# Editing a nanobody against an EthD domain-containing protein

The target was an EthD domain-containing protein from Pseudomonadota.

Target sequence: MAKLVVLYKKPSNPAAFDAHYASTHAPLAKKIPGLTRYEISTGPVSTPQGESPWHLVAILGFDSVDALKAGLGSPEGRAAAGDLANFAQAGAELLIFDTKDA

Starting nanobody, numbered sequentially along the chain: DVQLVESGGGLVQAGGSLRLSCAASGFTSDDDPMYWGRQAPGKGREWVSFISGDGSDTAYASSVKGRFTISRDNAKNTLYLQMNNLKPEDTALYYCAKELRRGTLLRFSWGQGTQVTVSS

Folding the sequences together gives this model.
């Protein structure tokens, strides 16, 4: 299995971020071909020491890294990626990796 | 610092055409993807189109597919949006955005926009 993890930095207007994410971004991302799981954090994103710089963590699952790359390269994947400019102005970290059971 | 300046907006009759430009200046890279977005009166921001750094991949929102064409000229650091068969629903402030990467951090720079008004 492969994962795309997106760590969104805290925005200047959290309410506007959340509204756009729910109304526009998530519906676009759900259309990505090959997507097997789509999870987002709820409430504050914390560390063991308290605060984090992150507002929201999104976790998208695919059957393989090849499936993930094909999904992101599709018209639907490009639409979701393009939408980041509309709400993620504070920046984001995007991480792609394979997984196995430990 | 990257600065983006949009131009080419204006008033046009429904069915008409406009070509928007976005000039990029400051520290830029030809490899960075670029985007057009818009904000209609009383609505939030809407993604319109995407183009890859080398121009080989493009994508469009369903509301504009077949009518709008994104392109770029990397020698001039300029992004374009050709808008054909314009509808009153296309009335919006149009802005460009440039994806910037520093290591793993993805950031965006964007312009202030150019107004497009489509009369019925």
């Amino acid at each position: 299995m492969a994962k795309l993890v997106v760590l969104y930095k805290k925005p200047s207007n959290p309410a506007a971020f959340d509204a756009h994410y729910a109304s526009t971004h998530a519906p676009l991302a759900k259309k990505i071909p090959g997507l097997t799981r789509y999870e987002i954090s709820t409430g504050p994103v914390s560390t063991p020491q308290g605060e984090s710089p992150w507002h929201l963590v999104a976790i998208l699952g695919f059957d393989s890294v090849d499936a993930l790359k094909a999904g992101l390269g599709s018209p639907e994947g490009r639409a979701a990626a393009g939408d980041l400019a509309n709400f993620a102005q504070a920046g984001a970290e995007l991480l792609i990796f394979d997984t196995k059971d430990a | 610092d990257v600065q983006l300046v949009e131009s080419g907006g204006g008033l046009v009759q429904a069915g008409g055409s406009l070509r928007l430009s976005c000039a990029a200046s400051g520290f830029t890279s030809d490899d960075d993807p670029m985007y057009w977005g818009r904000q209609a009166p009383g609505k939030g921001r809407e993604w319109v189109s995407f183009i890859s750094g080398d121009g080989s991949d493009t994508a469009y929102a369903s509301s504009v597919k077949g009518r709008f064409t994104i392109s770029r000229d990397n020698a001039k650091n300029t992004l374009y949006l050709q808008m054909n068969n314009l509808k009153p629903e296309d009335t919006a402030l149009y802005y460009c955005a440039k994806e910037l990467r520093r290591g793993t951090l993805l950031r965006f720079s964007w312009g202030q926009g150019t107004q497009v008004t489509v009369s019925s």

All structures and binding changes described here were computed, and none was measured.

## Round 1: Asp57Tyr

The starting nanobody served as the first reference, the best design so far. Its CDR2 residue Asp57, which formed a salt bridge with target Arg78, was changed to tyrosine. Computed binding went down, and the variant could not be placed reliably on the target. Tyrosine has no negative charge, so losing the ion pair was the likely cause.

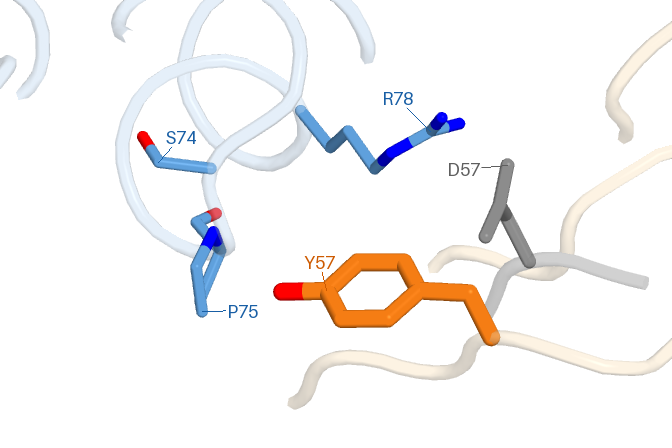
Asp57Tyr beside target Ser74, Pro75 and Arg78, with the old side chain in gray, the new one in orange and target residues in blue. Only one of the repeated predictions is pictured each time, with dashes for its possible hydrogen bonds; the text counts only contacts that most of the models share.

## Round 2: Arg102Ser

Serine replaced Arg102, a residue in the binder's CDR3 with no lasting target contact. The edit was predicted to boost binding and was carried into the new reference. Ser102 made no consistent contact either, so the interface offered no direct explanation. An effect on the loop's charge or conformation was possible.

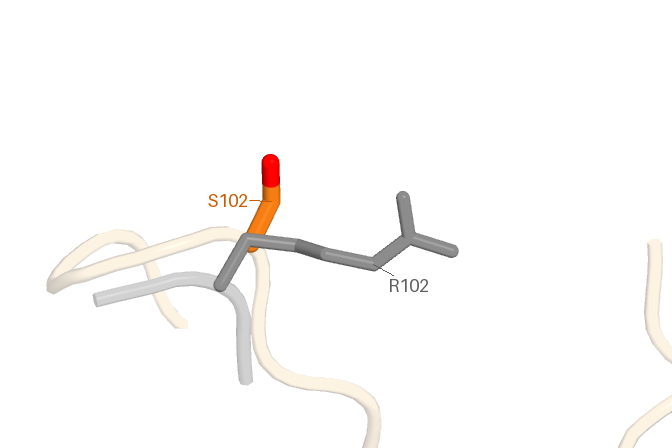
Arg102Ser, with no target residue near enough to be drawn.

## Round 3: Phe108Val

Phe108 in CDR3, which rested against the target's helical residues Leu84 and Ala85, became valine. The variant was predicted to bind far more weakly than the reference. No dependable binding geometry emerged, but the short, branched valine may have been unable to reach the helix.

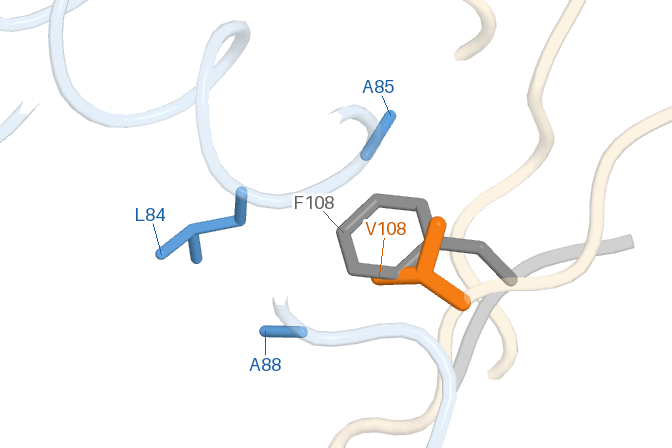
Phe108Val with target Leu84, Ala85 and Ala88.

## Round 4: Leu106Phe

Leu106 in CDR3 shared a backbone hydrogen bond with Ala92 on a target strand and lay against target Leu94. With phenylalanine in its place, computed binding fell sharply, and the edit was discarded. The new contacts were uncertain. A larger, rigid ring may have kept the two backbones from approaching closely enough to pair.

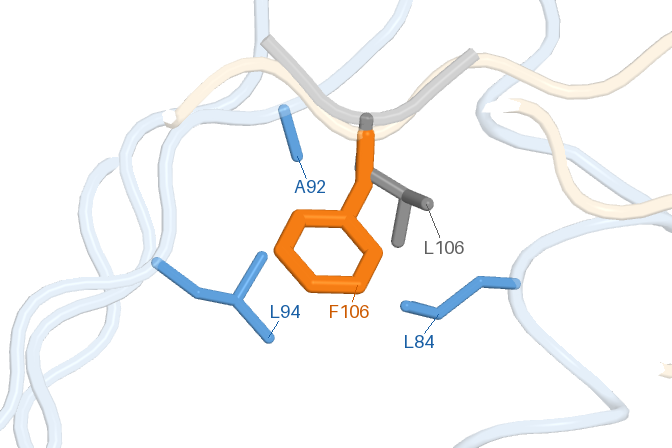
Leu106Phe with target Leu84, Ala92 and Leu94.

## Round 5: Thr104Ser

Thr104 in CDR3, hydrogen-bonded to target Glu93, was trimmed to serine. This was predicted to diminish binding, and the reference stood. The complex was too uncertain to show whether the bond survived. Because serine keeps the hydroxyl, the result suggested a role for threonine's methyl group, perhaps in orienting that hydroxyl or favoring an extended backbone.

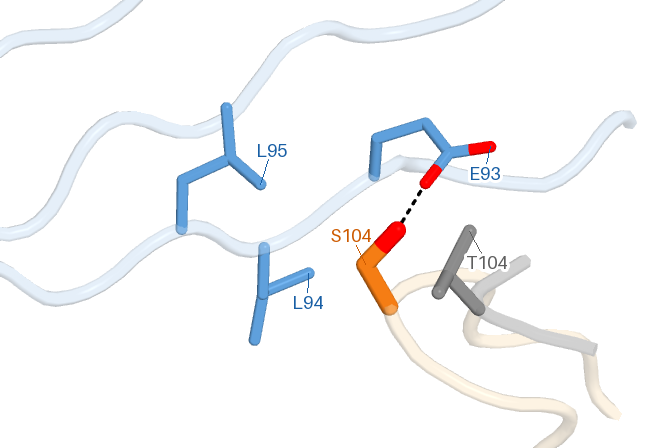
Thr104Ser near target Glu93, Leu94 and Leu95.

## Round 6: Thr104Lys

The same binder threonine, the partner of target Glu93, was next exchanged for lysine. Computed binding dropped far below that of the reference, with no well-defined complex. Lysine can in principle pair with glutamate, but its long, flexible chain probably suited this spacing less well than a short side chain bearing a hydroxyl.

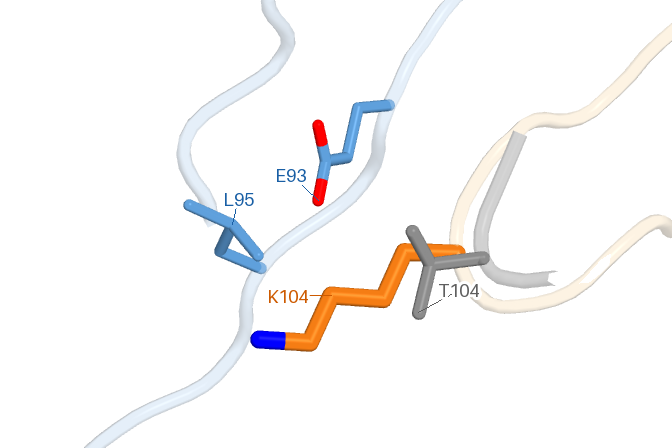
Thr104Lys near target Glu93 and Leu95.

## Round 7: Leu105Tyr

Tyrosine was substituted for Leu105, a CDR3 residue nestled against target Lys9, Gly91, Ala92 and Glu93. Much weaker binding was predicted, so leucine stayed. The variant's position on the target was unresolved. A flat ring with a polar tip may have been too long for the space leucine occupied along the strand.

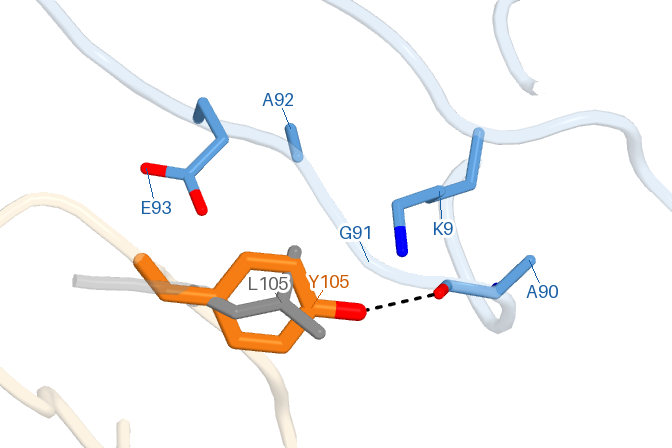
Leu105Tyr among target Lys9, Ala90, Gly91, Ala92 and Glu93.

## Round 8: Leu100Asp

Leu100 in CDR3, which had no persistent contact with the target, was changed to aspartate. Computed binding went up, and the edit joined Arg102Ser in the reference. Asp100 also lacked a regular partner, leaving the gain unexplained by contacts. Both retained edits made the loop's net charge more negative, although that may have been incidental.

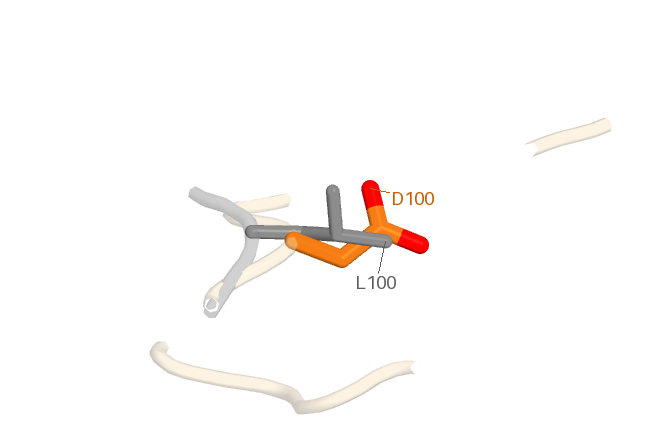
Leu100Asp, with no target residue close enough to appear.

## Round 9: Phe108Arg

Arginine took the place of the binder's Phe108, which touched target Leu84 and Ala85. The edit was predicted to diminish binding greatly and was not kept. No trustworthy arrangement was obtained, but burying a charged group against these nonpolar residues would probably have been costly.

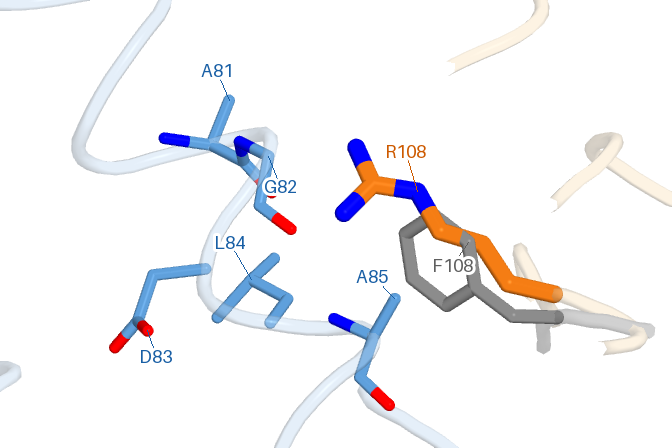
Phe108Arg laid onto the earlier design's pose, with target residues Ala81 to Ala85.

## Round 10: Leu105Trp

The binder's Leu105 still lay against target Lys9, Gly91, Ala92 and Glu93, and now also made a backbone hydrogen bond to Glu93. Changing it to tryptophan sent computed binding steeply down, and the reference was retained. The new contacts could not be assigned. Taken with the tyrosine result, this suggested that the site had little room for large aromatic rings.

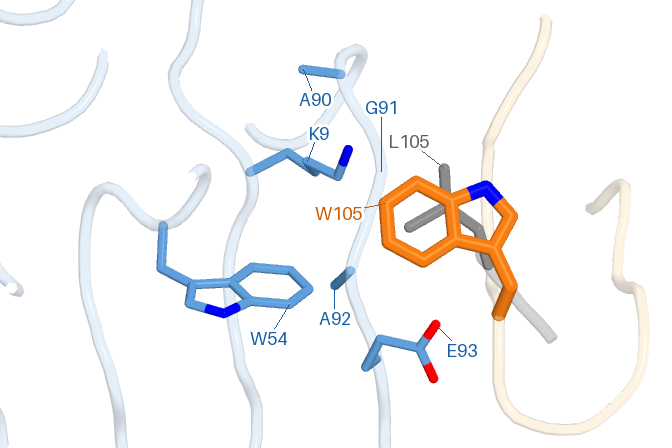
Leu105Trp with target Lys9, Trp54 and Ala90 to Glu93.

## Round 11: Thr104His

Histidine replaced the binder's Thr104, the hydrogen-bond partner of target Glu93. This design was predicted to bind much more weakly than the reference, and its placement was unreliable. Histidine can donate a hydrogen bond but, like lysine, does so farther from the backbone. The smaller penalty for serine fitted a preference for a compact donor.

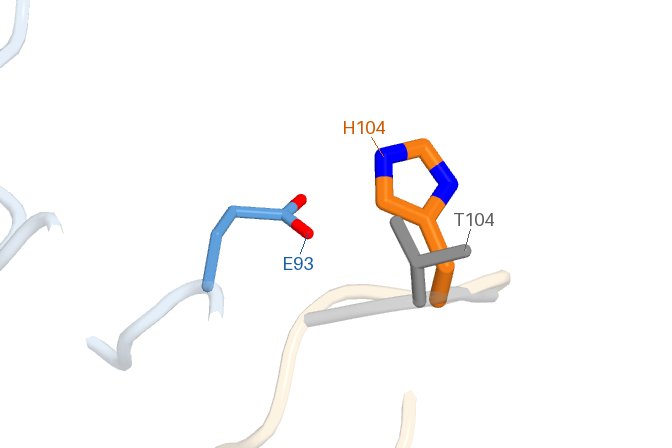
Thr104His beside target Glu93.

## Round 12: Phe108Glu

The binder's Phe108, in contact with target Leu84 and Ala85, became glutamate. Computed binding went down by a wide margin, and the edit was dropped. The variant had no clear docking position. Since both positive and negative charges had fared poorly, the patch appeared to need a nonpolar partner.

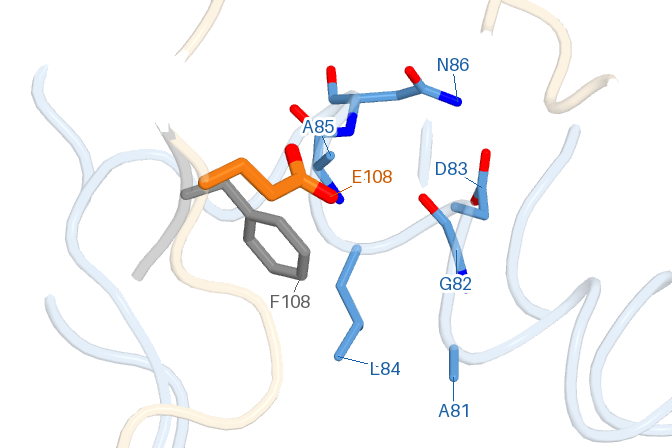
Phe108Glu laid onto the earlier design's pose, with target residues Ala81 to Asn86.

## Round 13: Ala59Met

Ala59 in CDR2, which sat against target Arg78, was lengthened to methionine. The prediction was for far weaker binding, so alanine remained. Methionine's contacts could not be established, but its extra bulk may have crowded Arg78 and disturbed the salt bridge with the binder's Asp57.

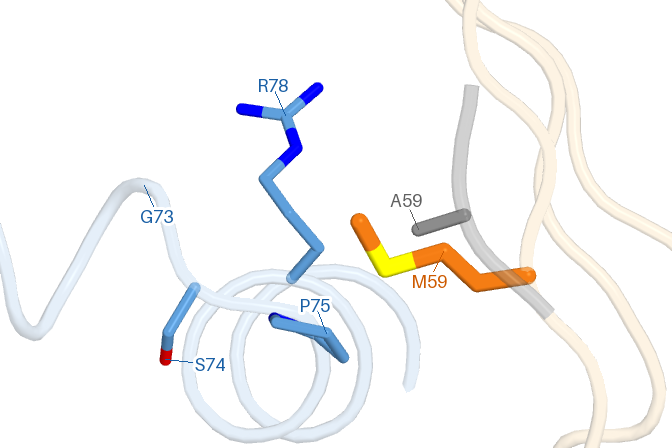
Ala59Met near target Gly73, Ser74, Pro75 and Arg78.

## Round 14: Phe50Gly

Phe50, another CDR2 residue touching target Arg78, was reduced to glycine. Computed binding was essentially unchanged, and the reference kept phenylalanine. Gly50 made no stable target contact, while the binder's Trp47 gained one with target Asp83. Either the ring contributed little or the new contact offset its removal.

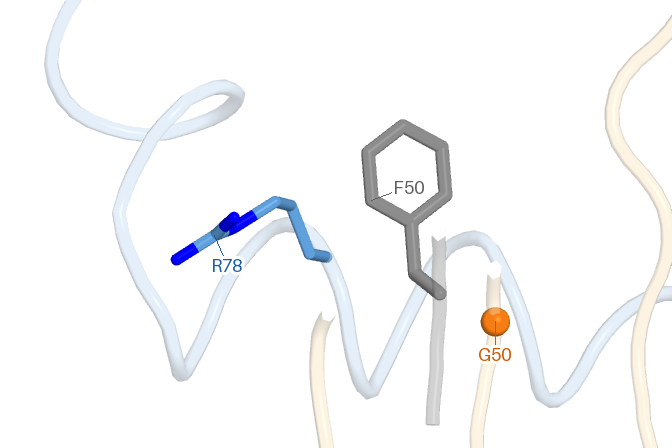
Phe50Gly beside target Arg78.

## Round 15: Phe108Leu

Leucine was substituted for the binder's Phe108, which lay against target Leu84 and Ala85. The edit was predicted to boost binding greatly, and this variant became the reference.

Leu108 touched target Gly82 and Ala85, and the surrounding interface shifted. The binder's Tyr35 gained contact with target Ala81, and its Trp47 reached target Pro75 while leaving Gly82. At target Asn86, the binder's Arg45 traded a packing contact for a backbone hydrogen bond, and its Tyr95 lost a hydrogen bond. Leucine, longer than valine and less bulky than phenylalanine, probably let the nanobody settle more snugly against the small residues of the helix.

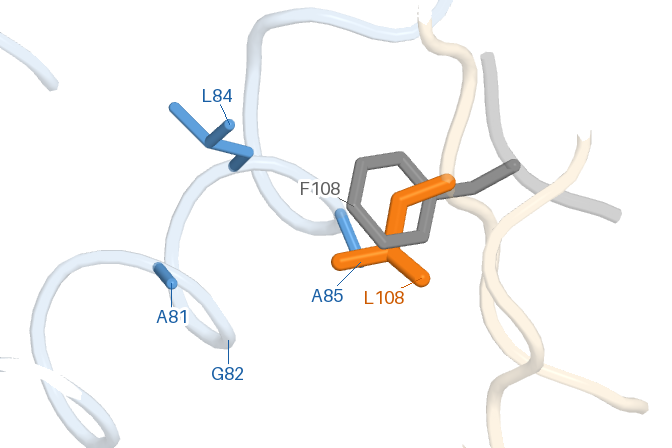
Phe108Leu with target Ala81, Gly82, Leu84 and Ala85.

## Round 16: Tyr35Met

Tyr35 in CDR1, which now covered target Ala81 and Gly82, was changed to methionine. Computed binding fell far below that of the new reference. Met35 only grazed Gly82, and the binder's Ala59 lost contact with target Arg78. Glycine and alanine leave a flat face on a helix, which a broad ring probably covered better than a thin, flexible chain.

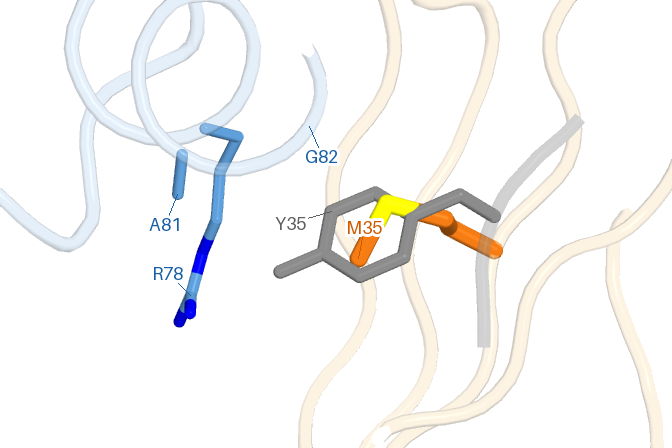
Tyr35Met with target Arg78, Ala81 and Gly82.

## Round 17: Leu108Tyr

The binder's Leu108, resting on target Gly82 and Ala85, was exchanged for tyrosine. The variant was predicted to bind far more weakly, and leucine was retained.

Tyr108 touched target Leu84 and Ala85, as phenylalanine had, and much of the earlier arrangement returned. The binder's Tyr35 lost target Ala81, its Arg45 and Tyr95 resumed their former contacts with target Asn86, and its Trp110 gave up a hydrogen bond to Asn86 to lie against target Gln89. This reversal supported the inference that an aromatic ring here held the nanobody in a less favorable position.

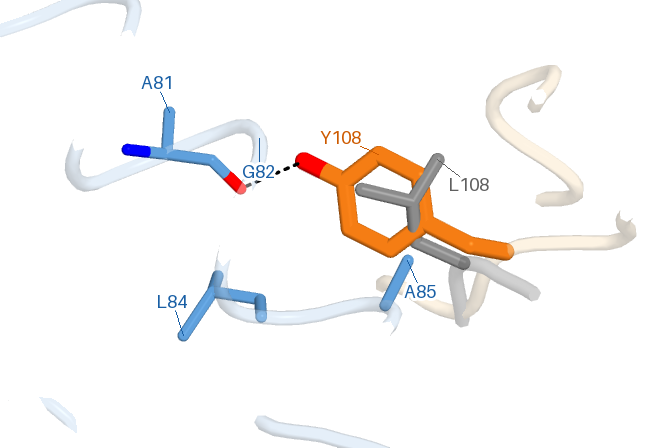
Leu108Tyr with target Ala81, Gly82, Leu84 and Ala85.

## Round 18: Leu106Arg

Arginine replaced the binder's Leu106, whose backbone paired with that of target Ala92. The edit was predicted to diminish binding severely and was set aside. No reliable complex was found. Arginine and phenylalanine can both form the same backbone bond as leucine, so side-chain fit probably mattered, with charge an added burden near target Leu94.

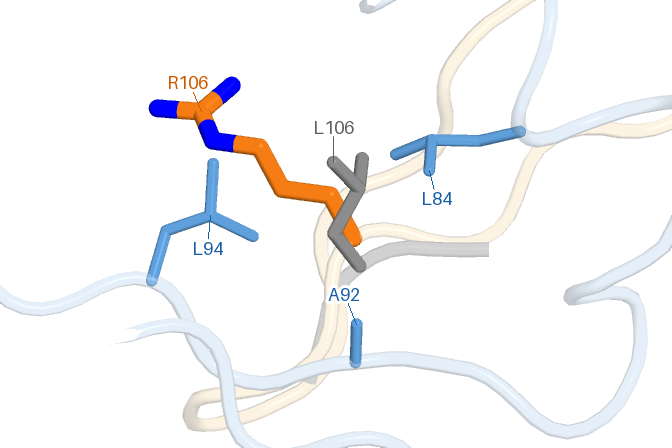
Leu106Arg laid onto the earlier design's pose, with target Leu84, Ala92 and Leu94.

## The design with Leu100Asp, Arg102Ser and Phe108Leu

The best design overall came from round 15. It carried Leu100Asp, Arg102Ser and Phe108Leu, had a confidently modelled interface, and was predicted to bind far more tightly than the starting nanobody.

Final sequence: DVQLVESGGGLVQAGGSLRLSCAASGFTSDDDPMYWGRQAPGKGREWVSFISGDGSDTAYASSVKGRFTISRDNAKNTLYLQMNNLKPEDTALYYCAKEDRSGTLLRLSWGQGTQVTVSS

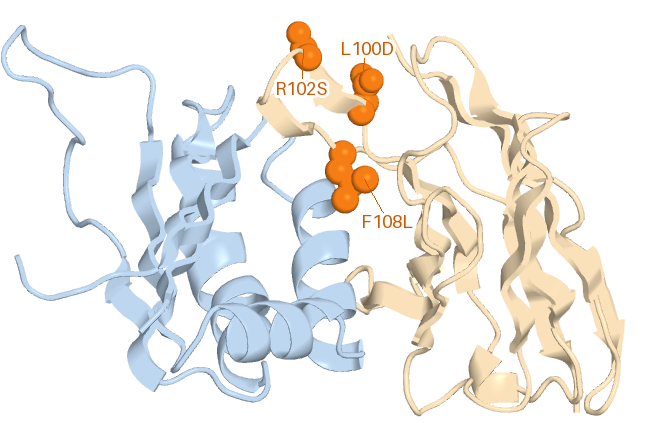
The whole final complex, with the target in pale blue, the binder in pale orange and the side chains that differ from the start as orange spheres.

On the target's helical surface, the predictions favored closely fitting, uncharged side chains. Binder position 108 was best served by leucine against target Gly82 and Ala85, ahead of shorter, aromatic or charged residues. Position 35 favored tyrosine over methionine for covering target Ala81 and Gly82. The framework residues Arg45, Trp47 and Trp110 also touched this surface but were never edited.

Around target Arg78, the predictions favored an aspartate at binder position 57 and a small residue at 59, while the ring at 50 appeared dispensable. Along the target strand, they favored threonine at binder position 104 to bond with Glu93, leucine at 105 to fit beside Lys9 and Gly91, and leucine at 106 with its backbone paired to Ala92. Away from direct contact, aspartate at 100 and serine at 102 raised computed binding for reasons that remained unclear.

By these predictions, the changes to avoid were aromatic rings at binder positions 105, 106 and 108, charge at 108, arginine at 106, larger side chains at 59 and 104, and loss of the acidic partner for target Arg78.